A surface that sets charged side chains beside small nonpolar patches and exposed loop backbone is a demanding one to bind, because every polar group a partner buries must be compensated for the water it loses. The site studied here, on a GDSL family lipase from Eubacteriales, was such a surface.

Target sequence: MKTILCFGDSNTFGSVPGTGGRYGRKSRWPCRMERLLGEEYEVVAEGLPGRTTVFTDYIEPYRAGIEQIVPAVQSHAPDAVVILLGTNDTKARYHVSAQEIGFGMEELLLRLRTAYPFSEAPKVLLVAPAPLRCAPGAEFSAESVEKSRLLAPIFADIARRFGCAFFNAGEFAALGEDGIHFTPQDHETMARQAAEAVKALFD

Starting minibinder, 71 residues: SPSKLTDDELIDLILDLIEDVYEMIEEGNPKADIEIILEEIEEYLDQMDDDNPDKAILIALYEAAKEAAAQ

Predicted complex (target, then binder):
Amino acid sequence: MKTILCFGDSNTFGSVPGTGGRYGRKSRWPCRMERLLGEEYEVVAEGLPGRTTVFTDYIEPYRAGIEQIVPAVQSHAPDAVVILLGTNDTKARYHVSAQEIGFGMEELLLRLRTAYPFSEAPKVLLVAPAPLRCAPGAEFSAESVEKSRLLAPIFADIARRFGCAFFNAGEFAALGEDGIHFTPQDHETMARQAAEAVKALFD
Amino acid sequence: SPSKLTDDELIDLILDLIEDVYEMIEEGNPKADIEIILEEIEEYLDQMDDDNPDKAILIALYEAAKEAAAQ
Repeated sequence: MKTILCFGDSNTFGSVPGTGGRYGRKSRWPCRMERLLGEEYEVVAEGLPGRTTVFTDYIEPYRAGIEQIVPAVQSHAPDAVVILLGTNDTKARYHVSAQEIGFGMEELLLRLRTAYPFSEAPKVLLVAPAPLRCAPGAEFSAESVEKSRLLAPIFADIARRFGCAFFNAGEFAALGEDGIHFTPQDHETMARQAAEAVKALFD
Repeated sequence: SPSKLTDDELIDLILDLIEDVYEMIEEGNPKADIEIILEEIEEYLDQMDDDNPDKAILIALYEAAKEAAAQ
């Protein structure tokens, strides 16, 4: 039995585009991935709307993933972690560059790998989020949209340097009418790509 | 490349979304949120081949869910 931890934000949580709604558990990509992987795998979903790599948000507390990744990994003892983060790091109120978001991802990965005192660290699949397609506003500015387009090449380089598997959700995700959140088709395609990549980790 | 869903993939996706509609009704979600899901189901039904024998059954299930959401 392989345990796979999905560590992400609203697109892992299953937020419905444009509203405060949530897709049912079976419709979210972690559950779809579990069905595709079969009975030799167990999937644990840790999606939190608004989660960042490392950036603390005093308006929305407890959003910095680096403060949560070690407890999540130690609680579930996963064989692999799938990280889908970075979208929320682009929020205007954090005032960070795309390069600084990359540094945040590096720190998150270092925290994950150096927290294991005695066993092999989990394998990592790093997934770059689809670029934002939203109309610029107060939370996601025009700069946020521009930064989001830079994350895939930055995260691909990080994955290469840190020995993570990698794919770019921007190659397939259409996103809903809000230009932020996955459609049901995006959840299915994400699950298929992630299941294939996760199986490859254990070959 | 998986650029287009097959009818079998569409059937599974539509059935999952219909279940979501009933769960959202039971949980008291706003009708506006449920309507977004219903619109997504309709778009996926439109992608299925008209000759697929399951399409009429899925349309009937969709119409039942839509009527339940309107209550």

All structures and binding outcomes were computed, and none was measured. Each round mutated the parent, meaning the best design up to that point.

## Round 1: Glu9→Gln

Glu9 lay in helix 1 of the starting binder, which could not be placed reliably on the target. With Glu9→Gln, predicted binding was flat, and the parent was kept. Gln9 only grazed target Arg192, probably too little to anchor the binder.

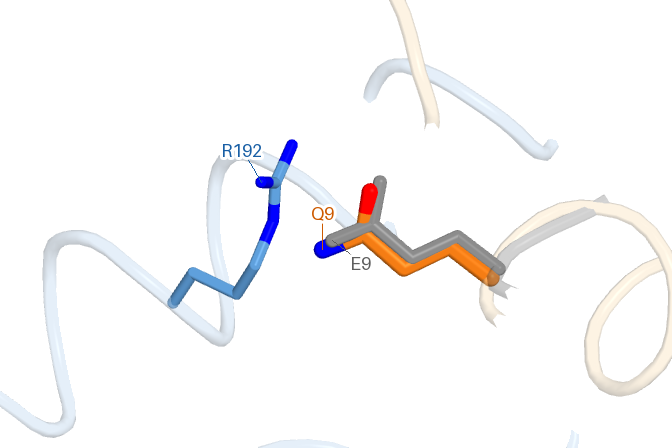
Glu9→Gln near target Arg192, with the old side chain gray, the new one orange and target residues blue. The close-ups each come from a single predicted structure, whose polar contacts are dashed; some don't hold up in repeat predictions, and the text doesn't count them.

## Round 2: Tyr44→Arg

Tyr44, in helix 2, likewise had no assignable contacts. Tyr44→Arg was predicted to outperform the parent and was carried forward. Arg44 hydrogen-bonded to target Gln185, which may have helped settle a pose despite the nearby positive charge of target Arg32.

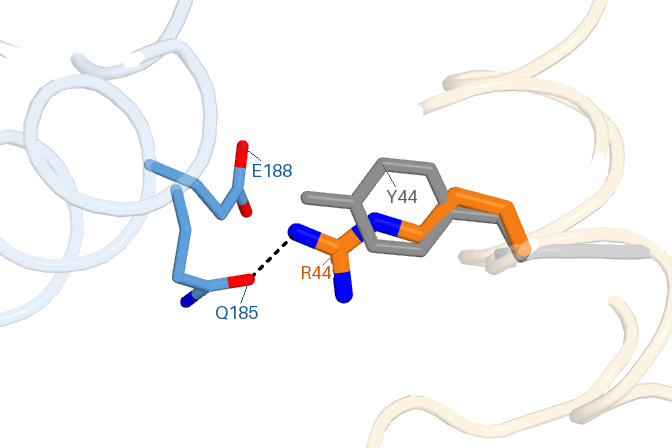
Tyr44→Arg near target Gln185 and Glu188, with the old binder laid onto the new pose.

## Round 3: Ala32→Ser/Asp33→Ala

In helix 2, Ala32 had no consistent partner, while Asp33 rested on target Val16 and hydrogen-bonded to Thr19. The computed effect of Ala32→Ser/Asp33→Ala was a large improvement, and both mutations were retained.

Ser32 brushed target Thr19, and Ala33 lay against Val16 and Thr19. Binder Glu23 gained packing with target Gly24, a hydrogen bond to the Arg25 backbone and a salt bridge to Arg28. Removing a carboxylate from a partly nonpolar patch may have improved the seating, but neither mutation was tested alone.

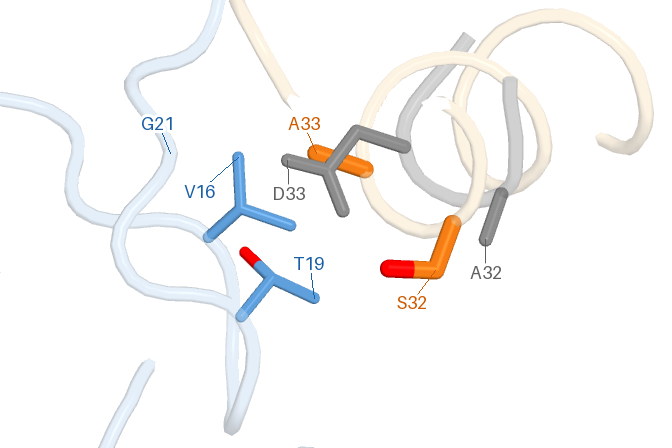
Ala32→Ser/Asp33→Ala with target Val16, Thr19 and Gly21.

## Round 4: Asp20→Glu

Asp20, in helix 1, sat against target Gly24 and Lys26, hydrogen-bonding to the backbone of Lys26 and Ser27 and to the Ser27 side chain. Owing to Asp20→Glu, the modelled complex weakened sharply, and the parent stood. No reliable pose remained, suggesting that one extra methylene moved the carboxylate out of register with its partners.

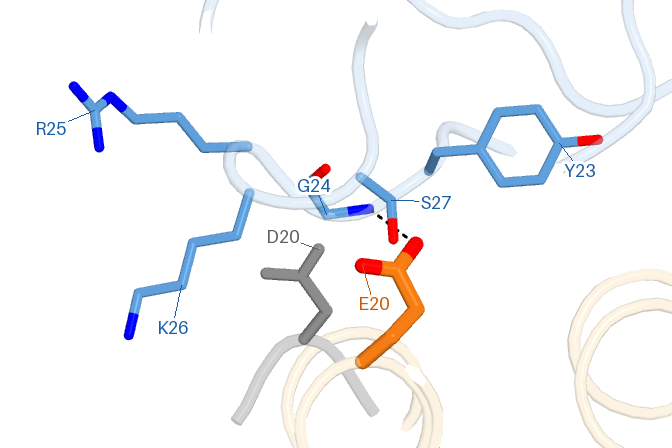
Asp20→Glu beside target Tyr23 through Ser27.

## Round 5: Ile36→Tyr

Ile36, in helix 2, touched target Pro184. With Ile36→Tyr, predicted binding rose, and the variant became the parent. Tyr36 kept that contact and also reached target Val16 and Pro17, so the larger ring probably covered more of this nonpolar patch.

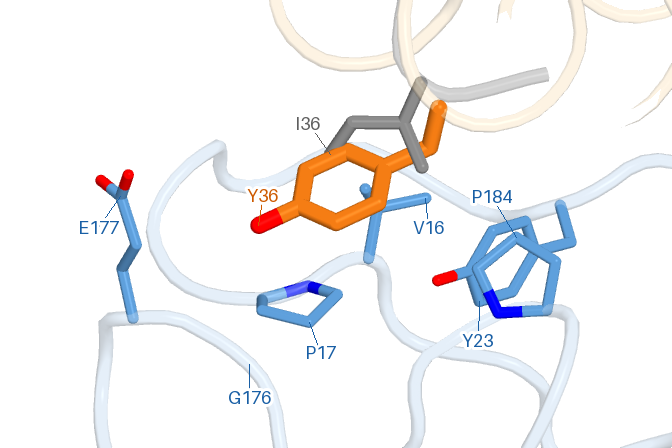
Ile36→Tyr among target Val16, Pro17, Tyr23 and Pro184.

## Round 6: Glu43→Lys

Glu43, in helix 2, made no persistent contact with the target. Glu43→Lys was predicted to underperform the parent by a wide margin and was dropped.

Lys43 also lacked a partner. Among other shifts, binder Glu40 lost its salt bridge to target Arg32, while binder Arg44 gained one to target Glu188. Direct contacts did not explain the result, although added positive charge may be unfavorable near so basic a site.

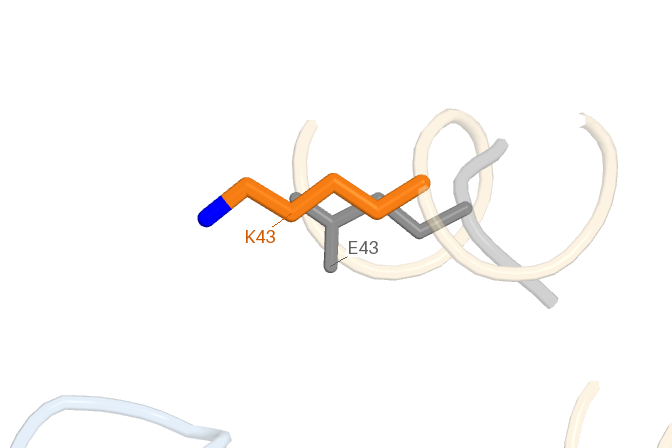
Glu43→Lys, with no target residue close enough to draw.

## Round 7: Glu19→Asp/Glu40→Asn

Glu19, in helix 1, formed a salt bridge with target Lys26, and Glu40, in helix 2, paired with target Arg32 while resting on Pro184. The computed effect of Glu19→Asp/Glu40→Asn was a large reduction in binding, and neither was kept.

Asp19 preserved its salt bridge, whereas Asn40 held only the proline contact. Losing the charge at position 40 was a plausible cause, though it was not isolated and binder Asp16 took up target Arg32.

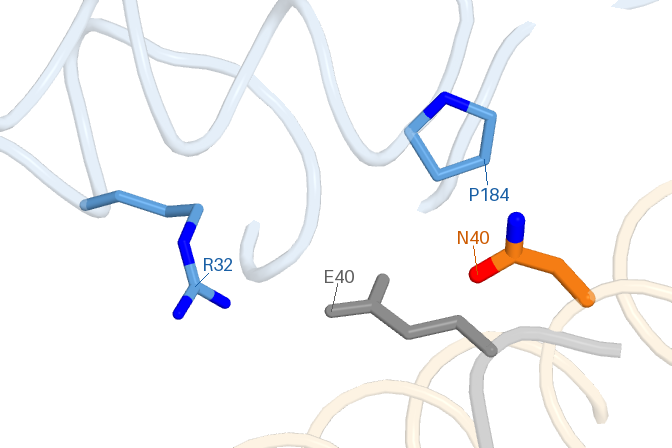
Glu40→Asn with target Arg32 and Pro184.

## Round 8: Glu19→Leu/Tyr36→Arg

Binder Glu19 paired with target Lys26, and binder Tyr36 covered target Val16, Pro17 and Pro184. Under Glu19→Leu/Tyr36→Arg, the modelled complex weakened greatly, and the variant was discarded.

Leu19 scarcely reached the lysine. Arg36 packed against target Val16 and Pro184, hydrogen-bonded to the Pro17 backbone and paired with Glu177. These gains apparently failed to offset losing an acid, an aromatic ring or both.

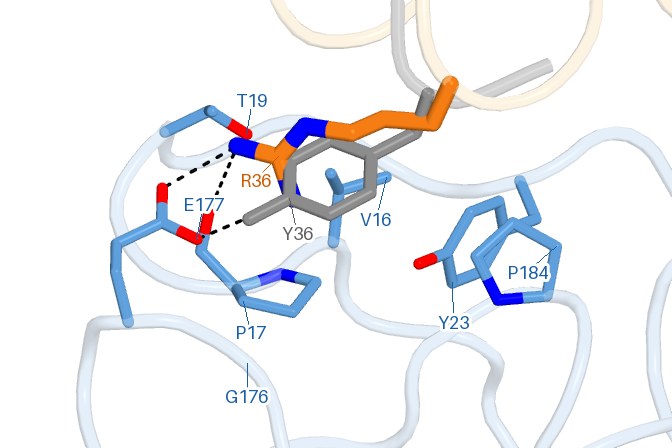
Tyr36→Arg among target Val16, Pro17, Glu177 and Pro184.

## Round 9: Arg44→Tyr

Binder Arg44 now sat near the like charge of target Arg32, without its earlier hydrogen bond. With the reversion Arg44→Tyr, predicted binding was about level, and Arg44 stayed.

Tyr44 lightly touched target Arg32 and Glu188, and the binder traded salt bridges for hydrogen bonds elsewhere. The earlier advantage of arginine thus seemed to depend on the surrounding design.

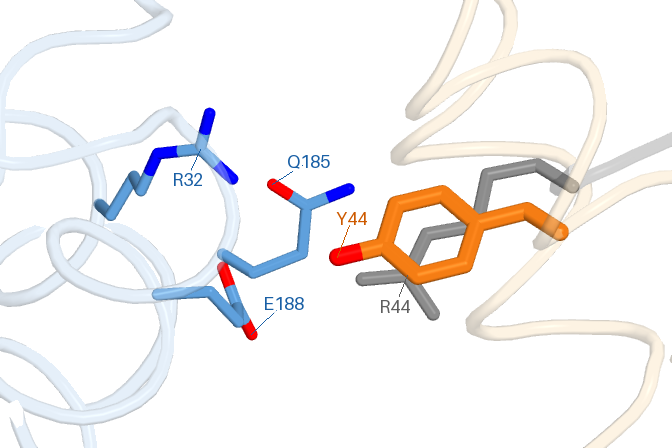
Arg44→Tyr with target Arg32, Gln185 and Glu188.

## Round 10: Asp20→Tyr

Binder Asp20 still held its hydrogen bonds to target Lys26 and Ser27. Asp20→Tyr was predicted to fall far short of the parent and was rejected. The variant could not be placed with confidence. As with glutamate, the likely cause was that this spot suited a short carboxylate.

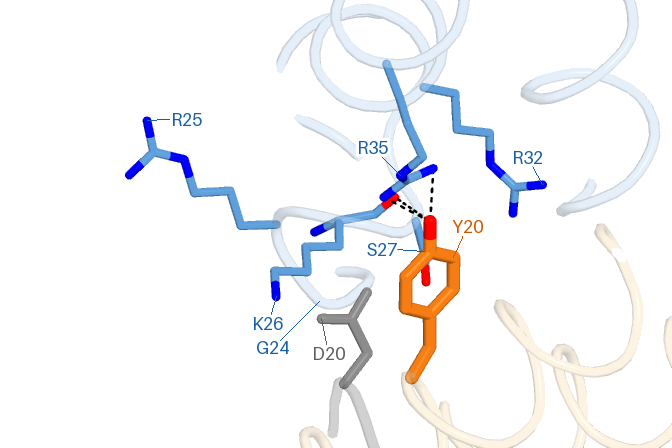
Asp20→Tyr near target Gly24, Lys26, Ser27 and Arg32.

## Round 11: Asn29→Gln/Glu40→Asn

Asn29, in the binder's connecting loop, hydrogen-bonded to the backbone of target Arg22, while binder Glu40 engaged target Arg32 and Pro184. The computed effect of Asn29→Gln/Glu40→Asn was a reduction in binding, and the parent remained.

Gln29 kept its bond and added packing against Arg22, but Asn40 again lacked the salt bridge. Binder Asp16 left target Lys26 for Arg32, and binder Asp20 lost one backbone hydrogen bond. Suspicion again fell on position 40, without proof.

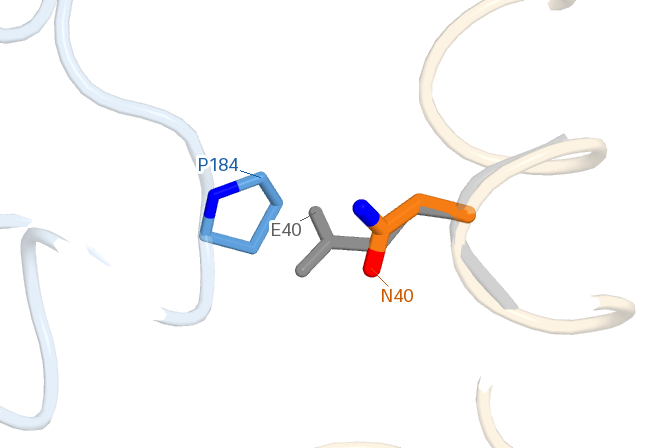
Glu40→Asn near target Pro184, with the old binder laid onto the new pose.

## Round 12: Tyr36→Glu

The ring of binder Tyr36 spanned target Val16, Pro17 and Pro184. After Tyr36→Glu, the modelled complex held about as before, and tyrosine was retained. Glu36 packed against target Tyr23 and Pro184 and hydrogen-bonded to Tyr23, which may have compensated for the lost ring contacts.

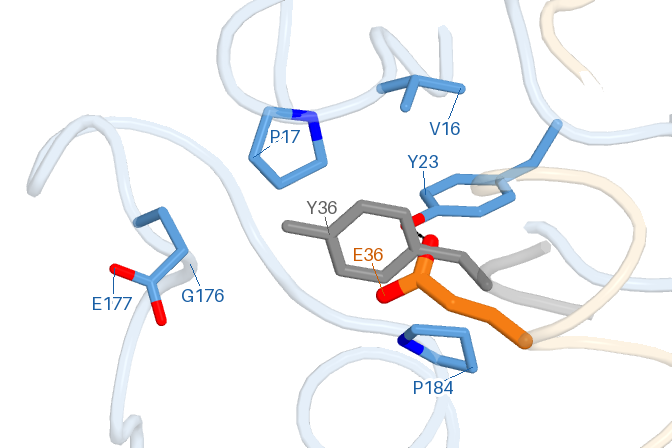
Tyr36→Glu among target Val16, Pro17, Tyr23 and Pro184.

## Round 13: Leu5→Glu

Leu5, in the binder's N-terminal loop, just reached target Arg192. With Leu5→Glu, predicted binding was essentially unchanged, and the parent was kept. Glu5 formed a salt bridge with Arg192 but also approached target Glu188, so attraction and repulsion may have cancelled.

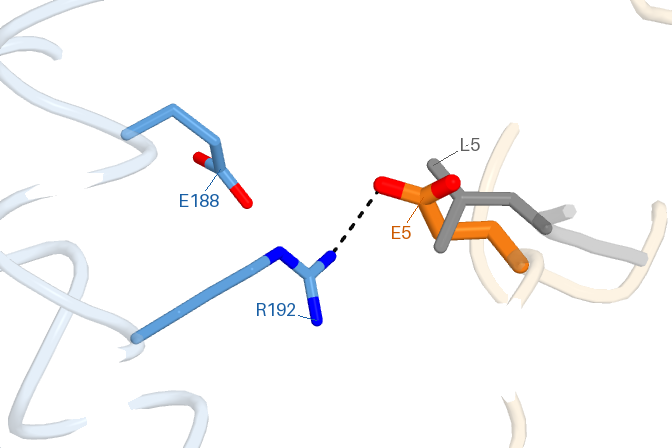
Leu5→Glu with target Glu188 and Arg192.

## Round 14: Leu17→Pro

Leu17, within helix 1, made glancing contact with target Ser27 and Arg32. Leu17→Pro was predicted to trail far behind the parent and was dropped. No dependable pose emerged. Proline lacks the amide hydrogen a helix needs, and it probably distorted the segment carrying binder Asp16 and Asp20.

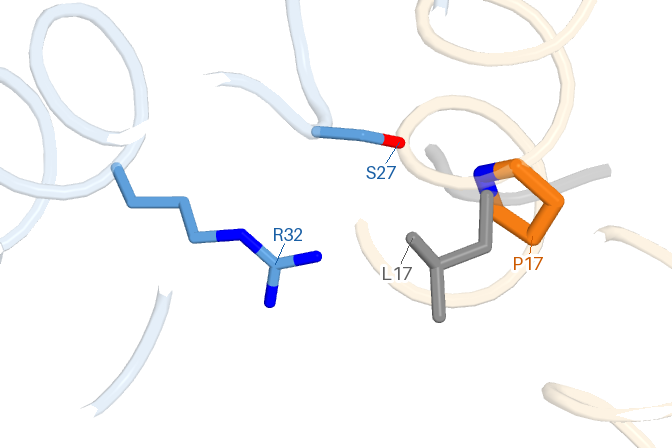
Leu17→Pro near target Ser27 and Arg32, with the variant laid onto the parent's pose.

## Round 15: Tyr36→Asn

Binder Tyr36 lay across target Val16, Pro17 and Pro184. The computed effect of Tyr36→Asn was weaker binding, so tyrosine stayed. Asn36 touched only Pro184, apparently being too short to span the patch or to bond with target Tyr23 as glutamate had.

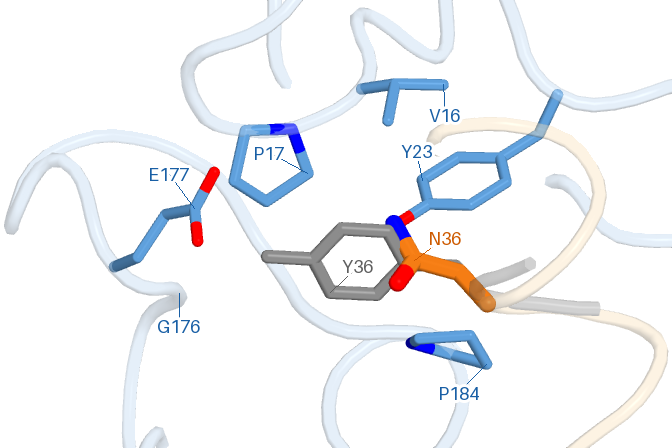
Tyr36→Asn among target Val16, Pro17, Tyr23 and Pro184.

## Round 16: Leu13→Glu/Tyr36→Ser

Leu13, in helix 1, skimmed target Arg32 and Arg35, while binder Tyr36 covered the nonpolar patch. Owing to Leu13→Glu/Tyr36→Ser, the modelled complex weakened severely, and the pair was set aside.

Glu13 came close to the like charge of target Glu188, and Ser36 retained only target Pro184. Repulsion and lost packing may both have contributed, in unknown shares.

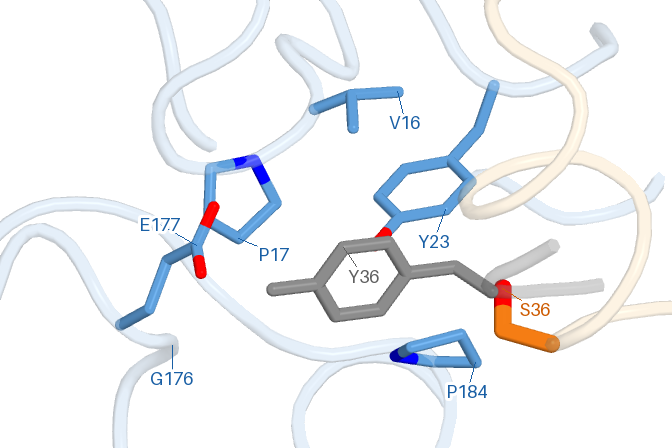
Tyr36→Ser among target Val16, Pro17, Tyr23 and Pro184.

## Round 17: Glu40→Leu

Binder Glu40 bridged to target Arg32 and leaned on Pro184. Glu40→Leu was predicted to underperform the parent heavily and was not adopted.

Leu40 kept the packing but lost the salt bridge, and binder Asp16 and Asp20 both lost bonds to target Lys26. This single mutation suggested that the charge mattered here, in line with both Asn40 variants.

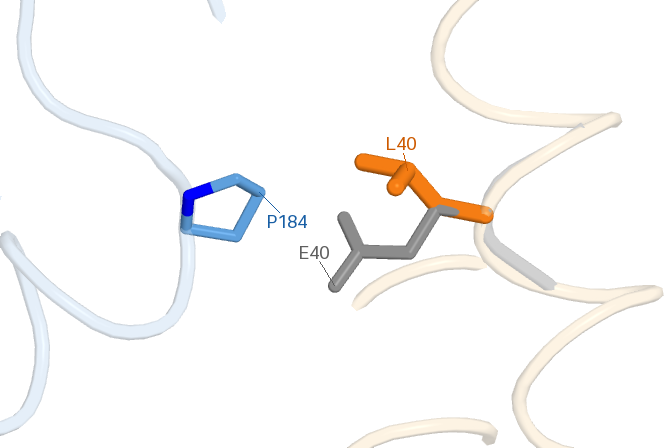
Glu40→Leu near target Pro184, with the old binder laid onto the new pose.

## The resulting design and the site's preferences

The best design came from round 5 and carried Ala32→Ser/Asp33→Ala/Ile36→Tyr/Tyr44→Arg. It had a confidently modelled interface and was predicted to bind far better than the start.

Final sequence: SPSKLTDDELIDLILDLIEDVYEMIEEGNPKSAIEYILEEIEERLDQMDDDNPDKAILIALYEAAKEAAAQ

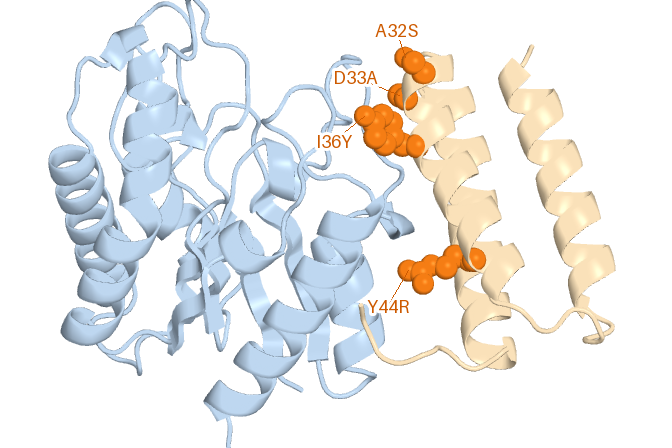
The whole final complex, with the target pale blue, the binder pale orange and side chains that differ from the start as orange spheres.

The predictions favored an unbroken, acidic helix 1 facing the target's basic residues. Binder Asp20 tolerated neither replacement tried and appeared to need its short carboxylate to engage the backbone of target Lys26 and Ser27. Around it, binder Asp16 paired with target Lys26 and Arg35, Glu19 with target Lys26, and Glu23 with target Arg28.

On helix 2, they favored glutamate at position 40 opposite target Arg32, and a small alanine at 33, tested only alongside Ser32. Position 36 did best with tyrosine spanning target Val16, Pro17 and Pro184, or about equally with glutamate reaching target Tyr23. Binder Met24 and Ile37 added nonpolar packing on Tyr23 but were never varied.

The mutations at binder positions 5 and 9 made little computed difference, as did the one at 44 once the interface had formed. The predictions disfavored altering Asp20, placing proline in helix 1, neutralizing Glu40, reversing the charge at 43 and putting a short polar side chain at 36.